Side-chain swaps in an antibody against Armadillo repeat-containing protein 5

An arginine on one of the target's helices is the most distinctive residue of this site, offering an antibody both a charged tip to pair with and a long stem to lean against. The target is Armadillo repeat-containing protein 5 from Archelosauria, possibly just one domain of it, and the binder is an antibody Fv.

Target sequence: MAAAAGGSCPAESLGYCLAQLRGGAEPALGRALLALRTRHIKQPGGIERFRARGGLGPLLGLLAGALRPRRTLDLALSILGNCCTEGGSRAQVRELGGIPSLGE

Starting antibody: VH: QVQLQQSGGGSVKPGGSLKLSCSASGFTYNDLSHSWVRQTPEKRLEWVASMILDRFASYPDTVKGRFTISRDTVKNIVYLQMSSLRSEDTAMYYCVRYHKDVAYWGQGTTVTVSS VL: DVLLTQTPLSLPVSLGEQASISCRSSQSLLTSEGNTLLEWYLQKPGQSPKLLIYKASNRASGVPDRFSGSGSGTDFTLKISRVEAEDLGIYYCFQEYGKSATFGGGTKLEIK

Modelled complex:
Amino acid sequence: MAAAAGGSCPAESLGYCLAQLRGGAEPALGRALLALRTRHIKQPGGIERFRARGGLGPLLGLLAGALRPRRTLDLALSILGNCCTEGGSRAQVRELGGIPSLGE
Amino acid sequence: QVQLQQSGGGSVKPGGSLKLSCSASGFTYNDLSHSWVRQTPEKRLEWVASMILDRFASYPDTVKGRFTISRDTVKNIVYLQMSSLRSEDTAMYYCVRYHKDVAYWGQGTTVTVSS
Amino acid sequence: DVLLTQTPLSLPVSLGEQASISCRSSQSLLTSEGNTLLEWYLQKPGQSPKLLIYKASNRASGVPDRFSGSGSGTDFTLKISRVEAEDLGIYYCFQEYGKSATFGGGTKLEIK
């Protein structure tokens, strides 16, 4: 994959991270989760933007899915914990309940 | 079909401890949000603990440091460990689980704290 | 913390009449997505509380259509179009949008 001249594509933009969350594989998924935790969620309004773009469902699905690297699960749990400091995210997690058993 | 069965209540003196249990049956999924709510003798409802993903517990200031929510995922049991109990903790305690837009409540268990 | 104030505390009603219960929140319960995070519960005598309404106006599964919720921001109303004997009990509003989850003080619906 060729890099753009004068600057790299923002490989870990919020949109890219959401795409990886929905269907990505390692190692790109792990990098996307790290970017979500360290950059996107920490920005003012970041939790609300992540939620508004439908991030909570795929995030919970990741935790409910098959075998995953421990780092990936820890990152997903950390992101979810940050989101749940806000009432809107807690309410959406309640609505999305009934997720199949989590591998943990 | 879906049932939450509670146990572990009783009478204790101030300063005592109790551990409440909430067993679930009839669920086909492992729900991610668990709560405990108590009802005082005056019929006020008070939230006392929540847990998301068996990991992210939260508590009101009135019980923080004294109450702990936890879960045994194998047995599908949610617990409320209560310590340093006070007379103000006397209440009917309910466990609550959520599945989509339905809230399931246990039958309640009574905790009485008195001399 | 978010204070929920219910009125009235007691609501005597005849069977078949309409009942209306108010809940006022000390802060807005409206999310940036436009959801209003207020719930209504009914506790019938001798039973556990049961969810009636979520997001201010949506009936929970199995709740009859004579129950309706309305309101936005800070002022909310639960209406029962024709009260039946099975509707008697204590009604609570509830929120968890704030830092701590809180209930209103309750409204006892009872026969005149």
């Amino acid at each position: 994959m060729a890099a753009a001249a004068g600057g790299s594509c923002p490989a870990e933009s919020l949109g890219y991270c959401l795409a990886q969350l929905r269907g990505g594989a390692e190692p790109a998924l792990g990098r996307a989760l790290l970017a979500l935790r360290t950059r996107h969620i920490k920005q003012p309004g970041g939790i609300e933007r992540f939620r508004a773009r439908g991030g909570l469902g795929p995030l919970l699905g990741l935790l409910a899915g098959a075998l995953r690297p421990r780092r990936t699960l820890d990152l997903a749990l950390s992101i979810l914990g940050n989101c749940c400091t806000e009432g809107g995210s807690r309410a959406q997690v309640r609505e999305l309940g009934g997720i199949p058993s989590l591998g943990e | 079909q879906v049932q939450l069965q509670q146990s572990g209540g009783g009478s204790v003196k101030p300063g005592g401890s109790l551990k409440l249990s909430c067993s679930a049956s009839g669920f086909t999924y492992n729900d991610l949000s668990h709560s405990w709510v108590r009802q005082t003798p005056e019929k006020r409802l008070e939230w006392v603990a929540s847990m998301i993903l068996d990991r992210f517990a939260s508590y009101p200031d009135t019980v923080k440091g004294r109450f702990t929510i936890s879960r045994d995922t194998v047995k599908n049991i949610v617990y409320l460990q209560m310590s340093s109990l006070r007379s103000e903790d006397t209440a009917m305690y309910y466990c609550v689980r959520y599945h989509k837009d339905v809230a399931y409540w246990g039958q309640g268990t009574t905790v009485t704290v008195s001399s | 913390d978010v204070l929920l104030t219910q009125t009235p505390l007691s609501l005597p009603v005849s069977l078949g009449e309409q009942a209306s219960i108010s809940c006022r929140s000390s802060q807005s319960l409206l999310t940036s997505e436009g959801n209003t995070l207020l719930e209504w519960y009914l506790q019938k005598p001798g039973q556990s509380p049961k969810l009636l309404i979520y997001k201010a106006s949506n009936r929970a599964s199995g709740v009859p259509d004579r129950f309706s919720g309305s309101g936005s921001g800070t002022d909310f109303t639960l209406k029962i179009s024709r009260v039946e004997a099975e509707d008697l009990g204590i009604y609570y509003c509830f929120q968890e949008y704030g830092k701590s989850a809180t209930f209103g003080g309750g409204t006892k619906l009872e026969i005149k």

Numbering is sequential along each chain shown. Nothing here is measured in a lab: the structures are computed, and each effect is called from a prediction of the interface.

That arginine is target R90. At the start it lies against heavy-chain I52, while target R51, R94 and E95 form salt bridges with the light chain. Each step makes one or more swaps in the incumbent, the best design so far, and is judged against it.

Step 1 is heavy-chain D31A+F56Q with light-chain Y97D, and this variant's affinity probably sinks far below the incumbent's. Beforehand, F56 in CDR-H2 covers target L77, L80 and G81, Y97 in CDR-L3 lies over target G87 and G88, and D31 only grazes target G98. The variant cannot be placed reliably. Trading two aromatic rings for polar groups plausibly costs packing, but no single swap can be blamed.

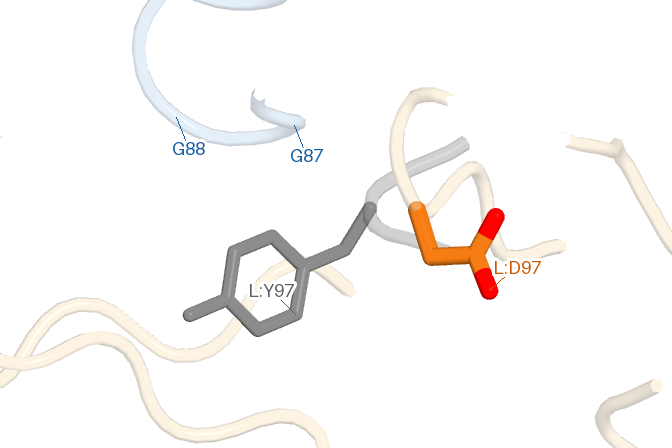
Light-chain Y97D beside target G87 and G88, with the old side chain gray, the new one orange and target residues blue. The close-ups each come from a single predicted structure, whose polar contacts are dashed; the text goes by what most predictions agree on, which may be fewer bonds.

Step 2 concerns heavy-chain Y98M, and predicted binding holds. Methionine in CDR-H3 rests against target R94 as tyrosine did, so the ring seems dispensable. Heavy-chain Y29 and L53 lose touch with target G98 and L60, respectively, at no evident cost. A tie leaves the incumbent in place.

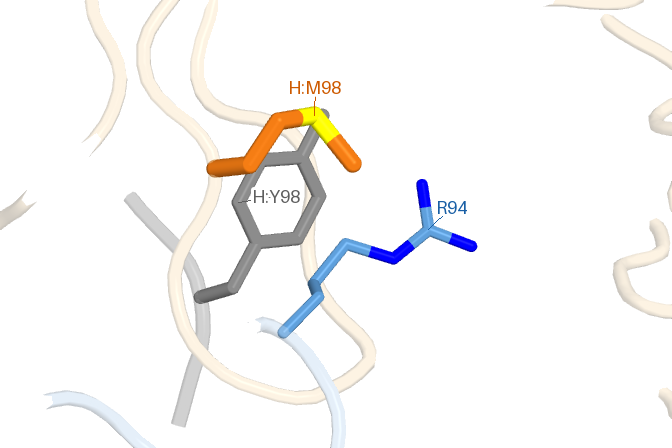
Heavy-chain Y98M next to target R94.

For step 3, the model suggests that light-chain L37I hardly affects recognition of the target. Either isomer lets this CDR-L1 position meet target A91, whose small nonpolar side chain apparently tolerates the different branching. Leucine stays.

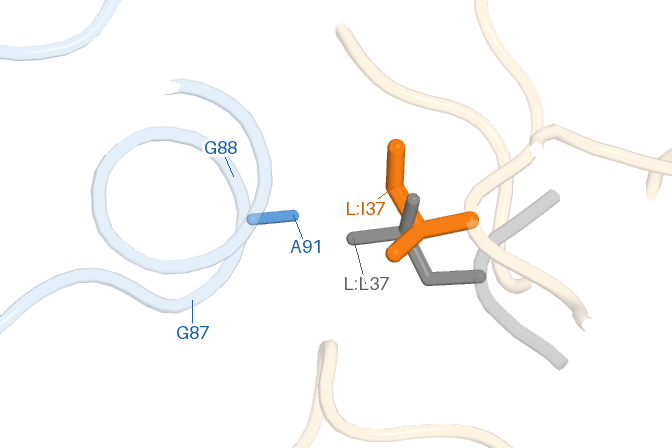
Light-chain L37I with target G87, G88 and A91.

Step 4, light-chain T31S+E33K+K99M, probably drops affinity far below the incumbent's. E33 in CDR-L1 had formed a salt bridge with target R51, while T31 and K99 only brushed target G88 and R90. No dependable arrangement emerges afterward. Lysine facing arginine suggests repulsion, although the other swaps may contribute.

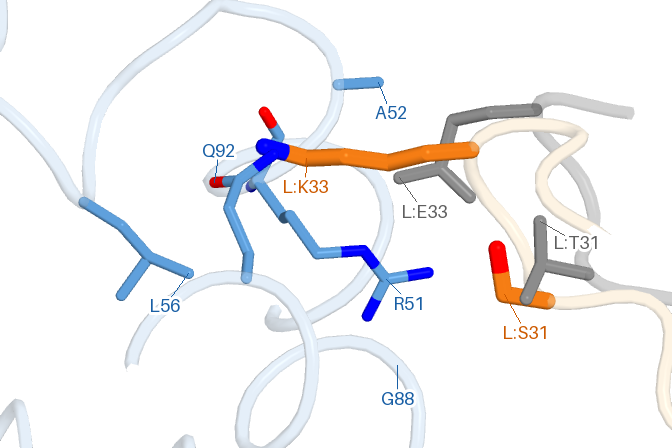
Light-chain E33K+T31S, overlaid on the earlier pose, near target R51, A52 and G88.

Step 5 takes light-chain K99L alone, and predicted binding worsens sharply. This CDR-L3 lysine scarcely reaches target R90, yet with leucine there the model finds no convincing complex. So slight a contact does not explain the loss; the lysine may matter through its charge or the shape of its loop.

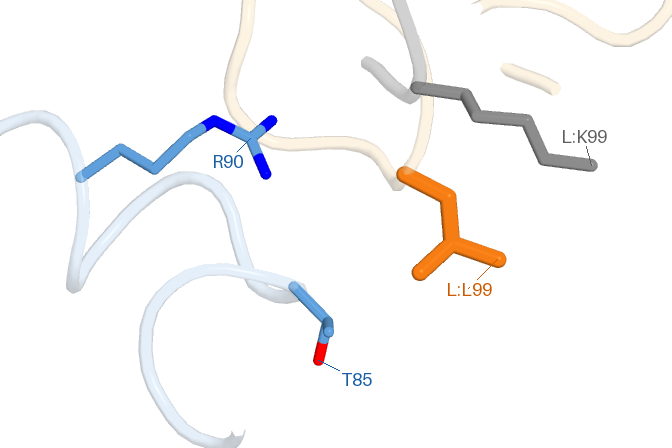
Light-chain K99L near target T85 and R90.

In step 6, the model suggests that heavy-chain L53W leaves recognition about the same. Leucine in CDR-H2 touches target L60 and L80, whereas tryptophan reaches target L102. One hydrophobic contact seems to stand in for another, and the swap is not kept.

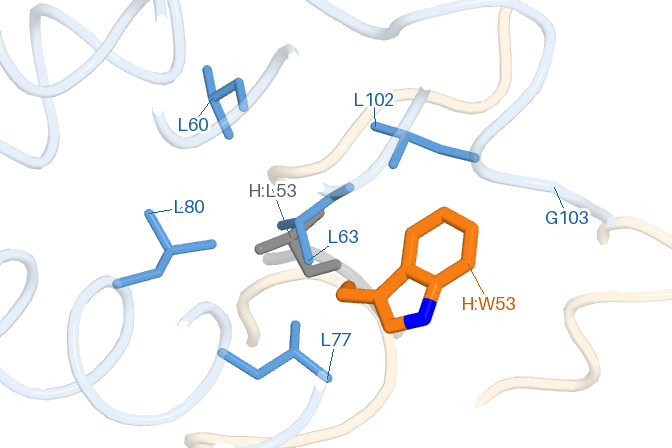
Heavy-chain L53W among target L60, L80 and L102.

With light-chain E33R in step 7, affinity probably falls below the incumbent's. The glutamate had paired with target R51 and leaned on target A52, and the arginine variant has no trustworthy placement. Because this swap comes alone, it is better evidence that a positive charge is unwelcome opposite R51.

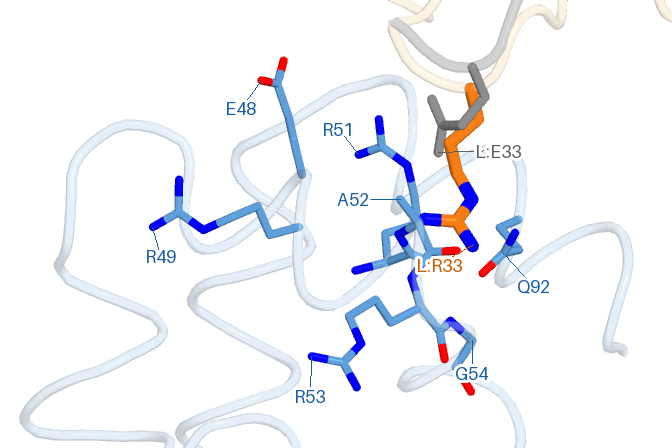
Light-chain E33R, overlaid on the earlier pose, near target E48, R51 and A52.

Step 8 concerns light-chain E39V, and binding is expected to hold. Glutamate's salt bridge to target R94 disappears, and valine makes no lasting contact. Light-chain E96 also pairs with R94 in the incumbent, which may make E39 redundant. The incumbent is unchanged.

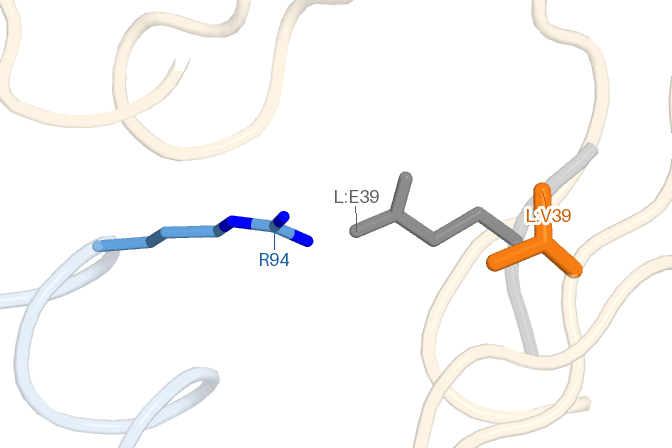
Light-chain E39V beside target R94.

For step 9, the model suggests that heavy-chain S58L+D101N enhances recognition. Neither original residue has a steady partner. Now L58 in CDR-H2 lies against target R90, and N101 in CDR-H3 just reaches target E95. Leucine may cover the arginine's stem while asparagine removes a negative charge near a glutamate, but their shares cannot be separated. Both enter the new incumbent.

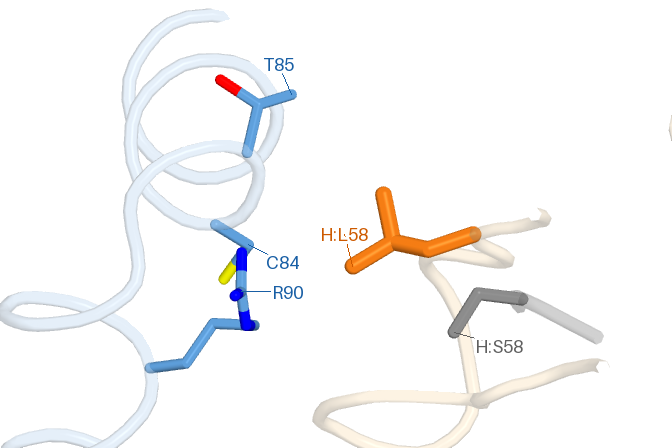
Heavy-chain S58L with target C84, T85 and R90.

Step 10 joins heavy-chain Y98M to light-chain Y97K+A101E, and affinity probably rises above the incumbent's. Light-chain E101 in CDR-L3 forms a salt bridge with target R90, where alanine had no stable contact. K97 gives up tyrosine's packing on target G87 and G88 but retains the backbone hydrogen bond to G87, and M98 now only skims target R94. The added charge pair is an attractive explanation, though it is not isolated. All three swaps carry forward.

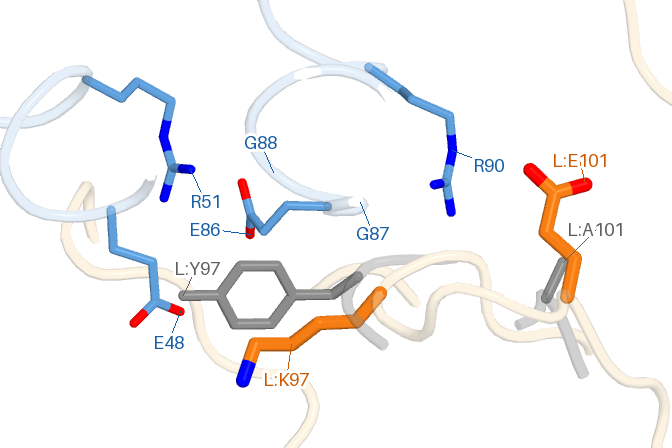
Light-chain Y97K+A101E near target G87, G88 and R90.

Step 11 is heavy-chain L58F, and computed binding holds. Phenylalanine keeps leucine's contact with target R90 and adds target C84 and T85. Among other adjustments, heavy-chain I52 leaves C84 and light-chain E96 loses a hydrogen bond to R90, so gains and losses may cancel. Leucine remains.

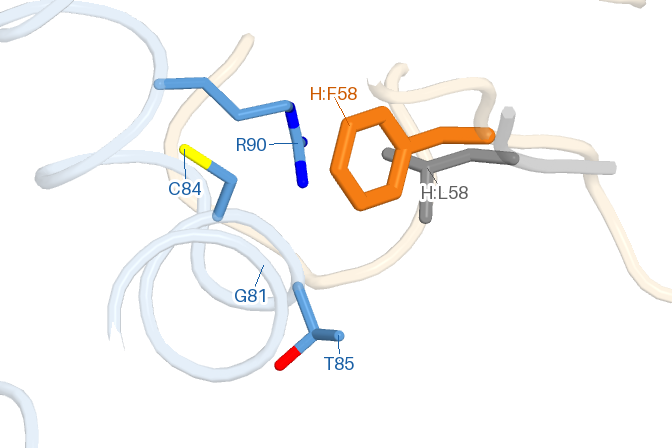
Heavy-chain L58F beside target C84, T85 and R90.

In step 12, the model suggests that heavy-chain S33I+I52L with light-chain E101Q hinders recognition. The antibody shifts: I33 meets target R90, L52 keeps target C84 but lets go of R90, and Q101 cannot form the glutamate's salt bridge. Light-chain E96 picks up a bridge to R90 instead, so lost charge pairing is at most a partial explanation. None of these swaps is kept.

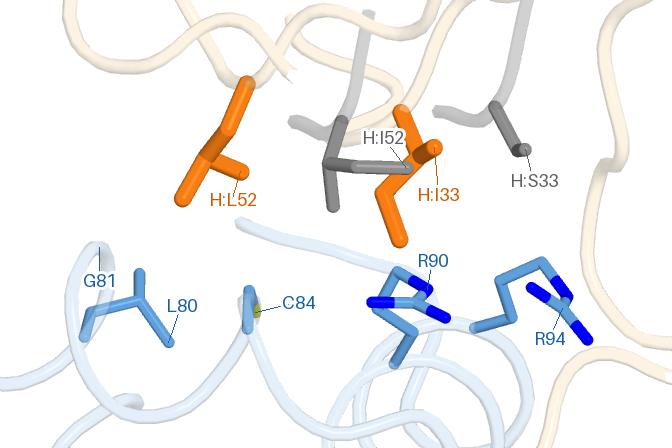
Heavy-chain I52L+S33I with target C84, R90 and R94.

Step 13, heavy-chain L58S+N101D with light-chain E101D, probably takes affinity below the incumbent's. Serine loses leucine's contact with target R90, heavy-chain position 101 has no steady partner either way, and the shorter light-chain acid still bridges to R90. The heavy-chain swaps undo step 9, which plausibly accounts for the decline, though the shorter acid could also matter.

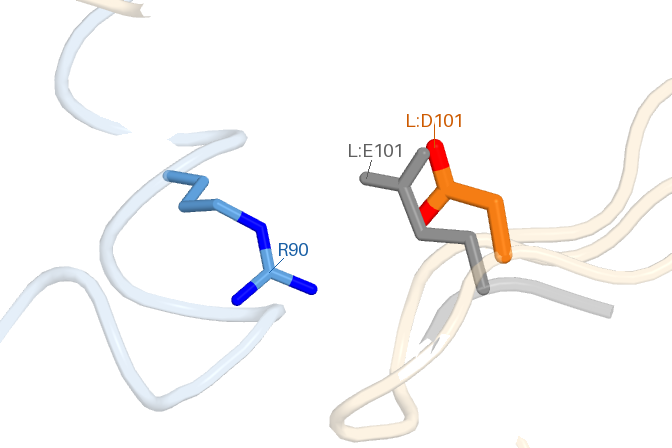
Light-chain E101D next to target R90.

Step 14 concerns light-chain S32A+E33Q, and predicted binding worsens. Both positions face target R51. Alanine loses serine's hydrogen bond, while glutamine keeps the packing but replaces the salt bridge with a neutral hydrogen bond. R51 appears to prefer the hydroxyl and acid together, although this pair of swaps cannot show which matters more.

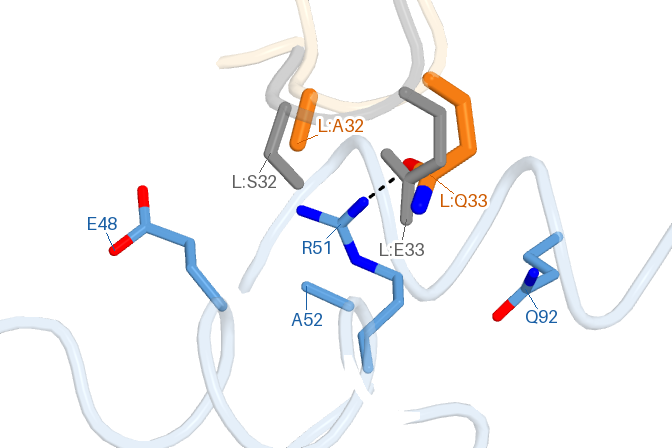
Light-chain S32A+E33Q near target E48, R51 and A52.

For step 15, the model suggests that heavy-chain F56L+L58P with light-chain S32G greatly hinders recognition. The two heavy-chain positions lose their hold on target L77, L80, G81 and R90, and glycine drops the hydrogen bond to target R51. The antibody moves, bringing CDR-H3 against target R94 and G97. Those new contacts apparently do not compensate, and proline may also distort CDR-H2.

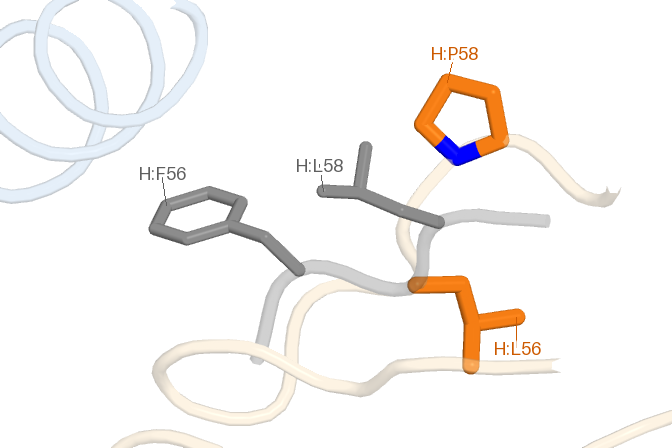
Heavy-chain F56L+L58P, with the old binder overlaid on the new pose and no target residue close enough to draw.

With light-chain T31G+K99Y in step 16, affinity probably sinks far below the incumbent's. Glycine loses threonine's faint contacts with target R51 and G88, while tyrosine settles against target T85, which lysine only grazed. Heavy-chain L53 also parts from target G98 and L102. These changes hardly explain so large a fall, but every replacement of light-chain K99 so far accompanies one.

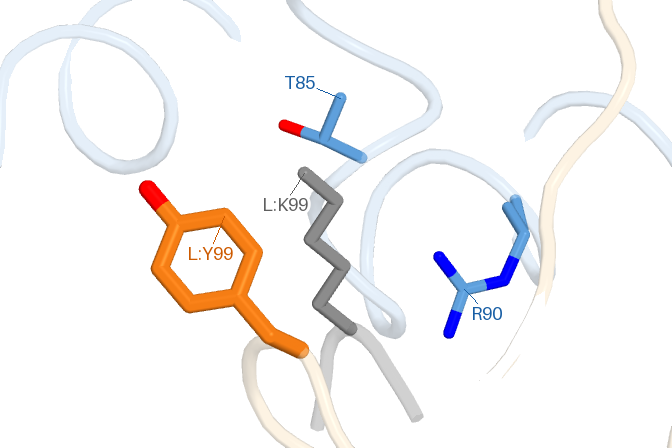
Light-chain K99Y beside target T85 and R90.

Step 17 is heavy-chain S33K, and predicted binding improves. Serine in CDR-H1 had only brushed target R94; lysine lies along target R90, putting like charges close together. That would normally be a penalty, but the pose shifts and heavy-chain L32 gains target R90, V93 and I99, while heavy-chain L53 and F56 give up some packing. The benefit may come from this reseating. The variant becomes the incumbent.

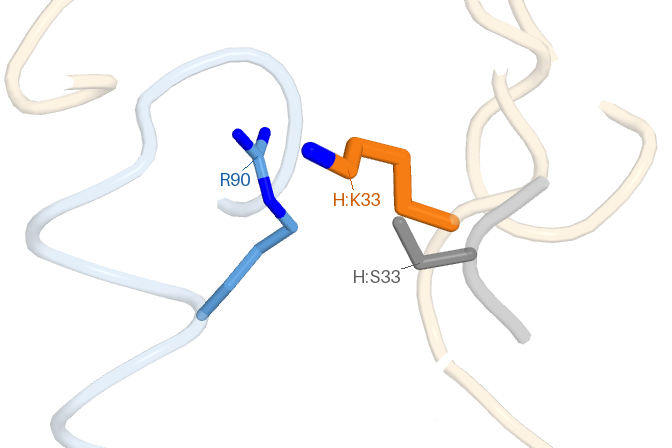
Heavy-chain S33K near target R90, with the old binder overlaid on the new pose.

In step 18, the model suggests that light-chain E33D+K97R hinders recognition. Aspartate keeps the salt bridge to target R51 but loses glutamate's packing. Arginine adds bridges to target E48 and E86, retaining the backbone bond to target G87 but not G88. The pose shifts again and heavy-chain L32 loses its recent contacts, which may outweigh the extra charge pairs. The incumbent stands.

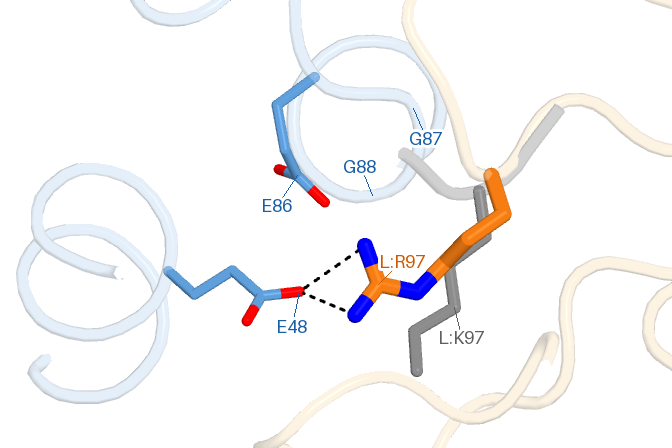
Light-chain K97R with target E48, E86, G87 and G88.

The best design overall is the one from step 17, carrying heavy-chain S33K+S58L+Y98M+D101N and light-chain Y97K+A101E. It is predicted to bind far better than the start, with moderate confidence in the modelled interface.

Final antibody: VH: QVQLQQSGGGSVKPGGSLKLSCSASGFTYNDLKHSWVRQTPEKRLEWVASMILDRFALYPDTVKGRFTISRDTVKNIVYLQMSSLRSEDTAMYYCVRMHKNVAYWGQGTTVTVSS VL: DVLLTQTPLSLPVSLGEQASISCRSSQSLLTSEGNTLLEWYLQKPGQSPKLLIYKASNRASGVPDRFSGSGSGTDFTLKISRVEAEDLGIYYCFQEKGKSETFGGGTKLEIK

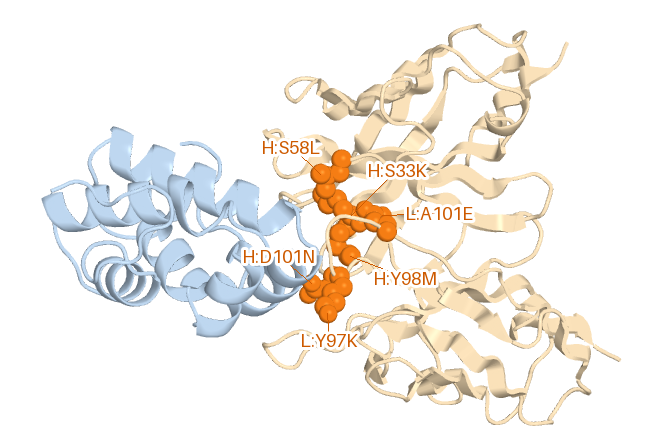
The whole final complex, with the target pale blue, the binder pale orange and side chains that differ from the start as orange spheres.

The predictions favor a binder that surrounds target R90 with both packing and acidic partners. In the final model, heavy-chain L32, K33 and I52 supply the packing and light-chain E96 the salt bridge. Heavy-chain K33 is the only swap to bring a gain by itself, and its value may depend on this particular pose. Light-chain E101 arrives in a favorable group, though its own bridge to R90 is not seen in the final model.

Along target L80 to T85, the predictions favor hydrophobic CDR-H2 side chains: leucine or phenylalanine at heavy-chain 58, and probably phenylalanine at 56, which is only ever replaced alongside other swaps. Target R51 is best served by glutamate at light-chain 33, and target E95 pairs with light-chain K55, a position never varied. Light-chain 99 is best left as lysine, which ends up bonding to target T85 and E86. There is more latitude at heavy-chain 53 and 98 and light-chain 37 and 39, at least in the starting antibody.

The predictions argue against a positive charge opposite target R51, a hydrophobic replacement for light-chain K99, and combinations that strip packing from CDR-H2. Extra salt bridges also look like a poor trade when they come with heavy-chain L32 lifting away from the target.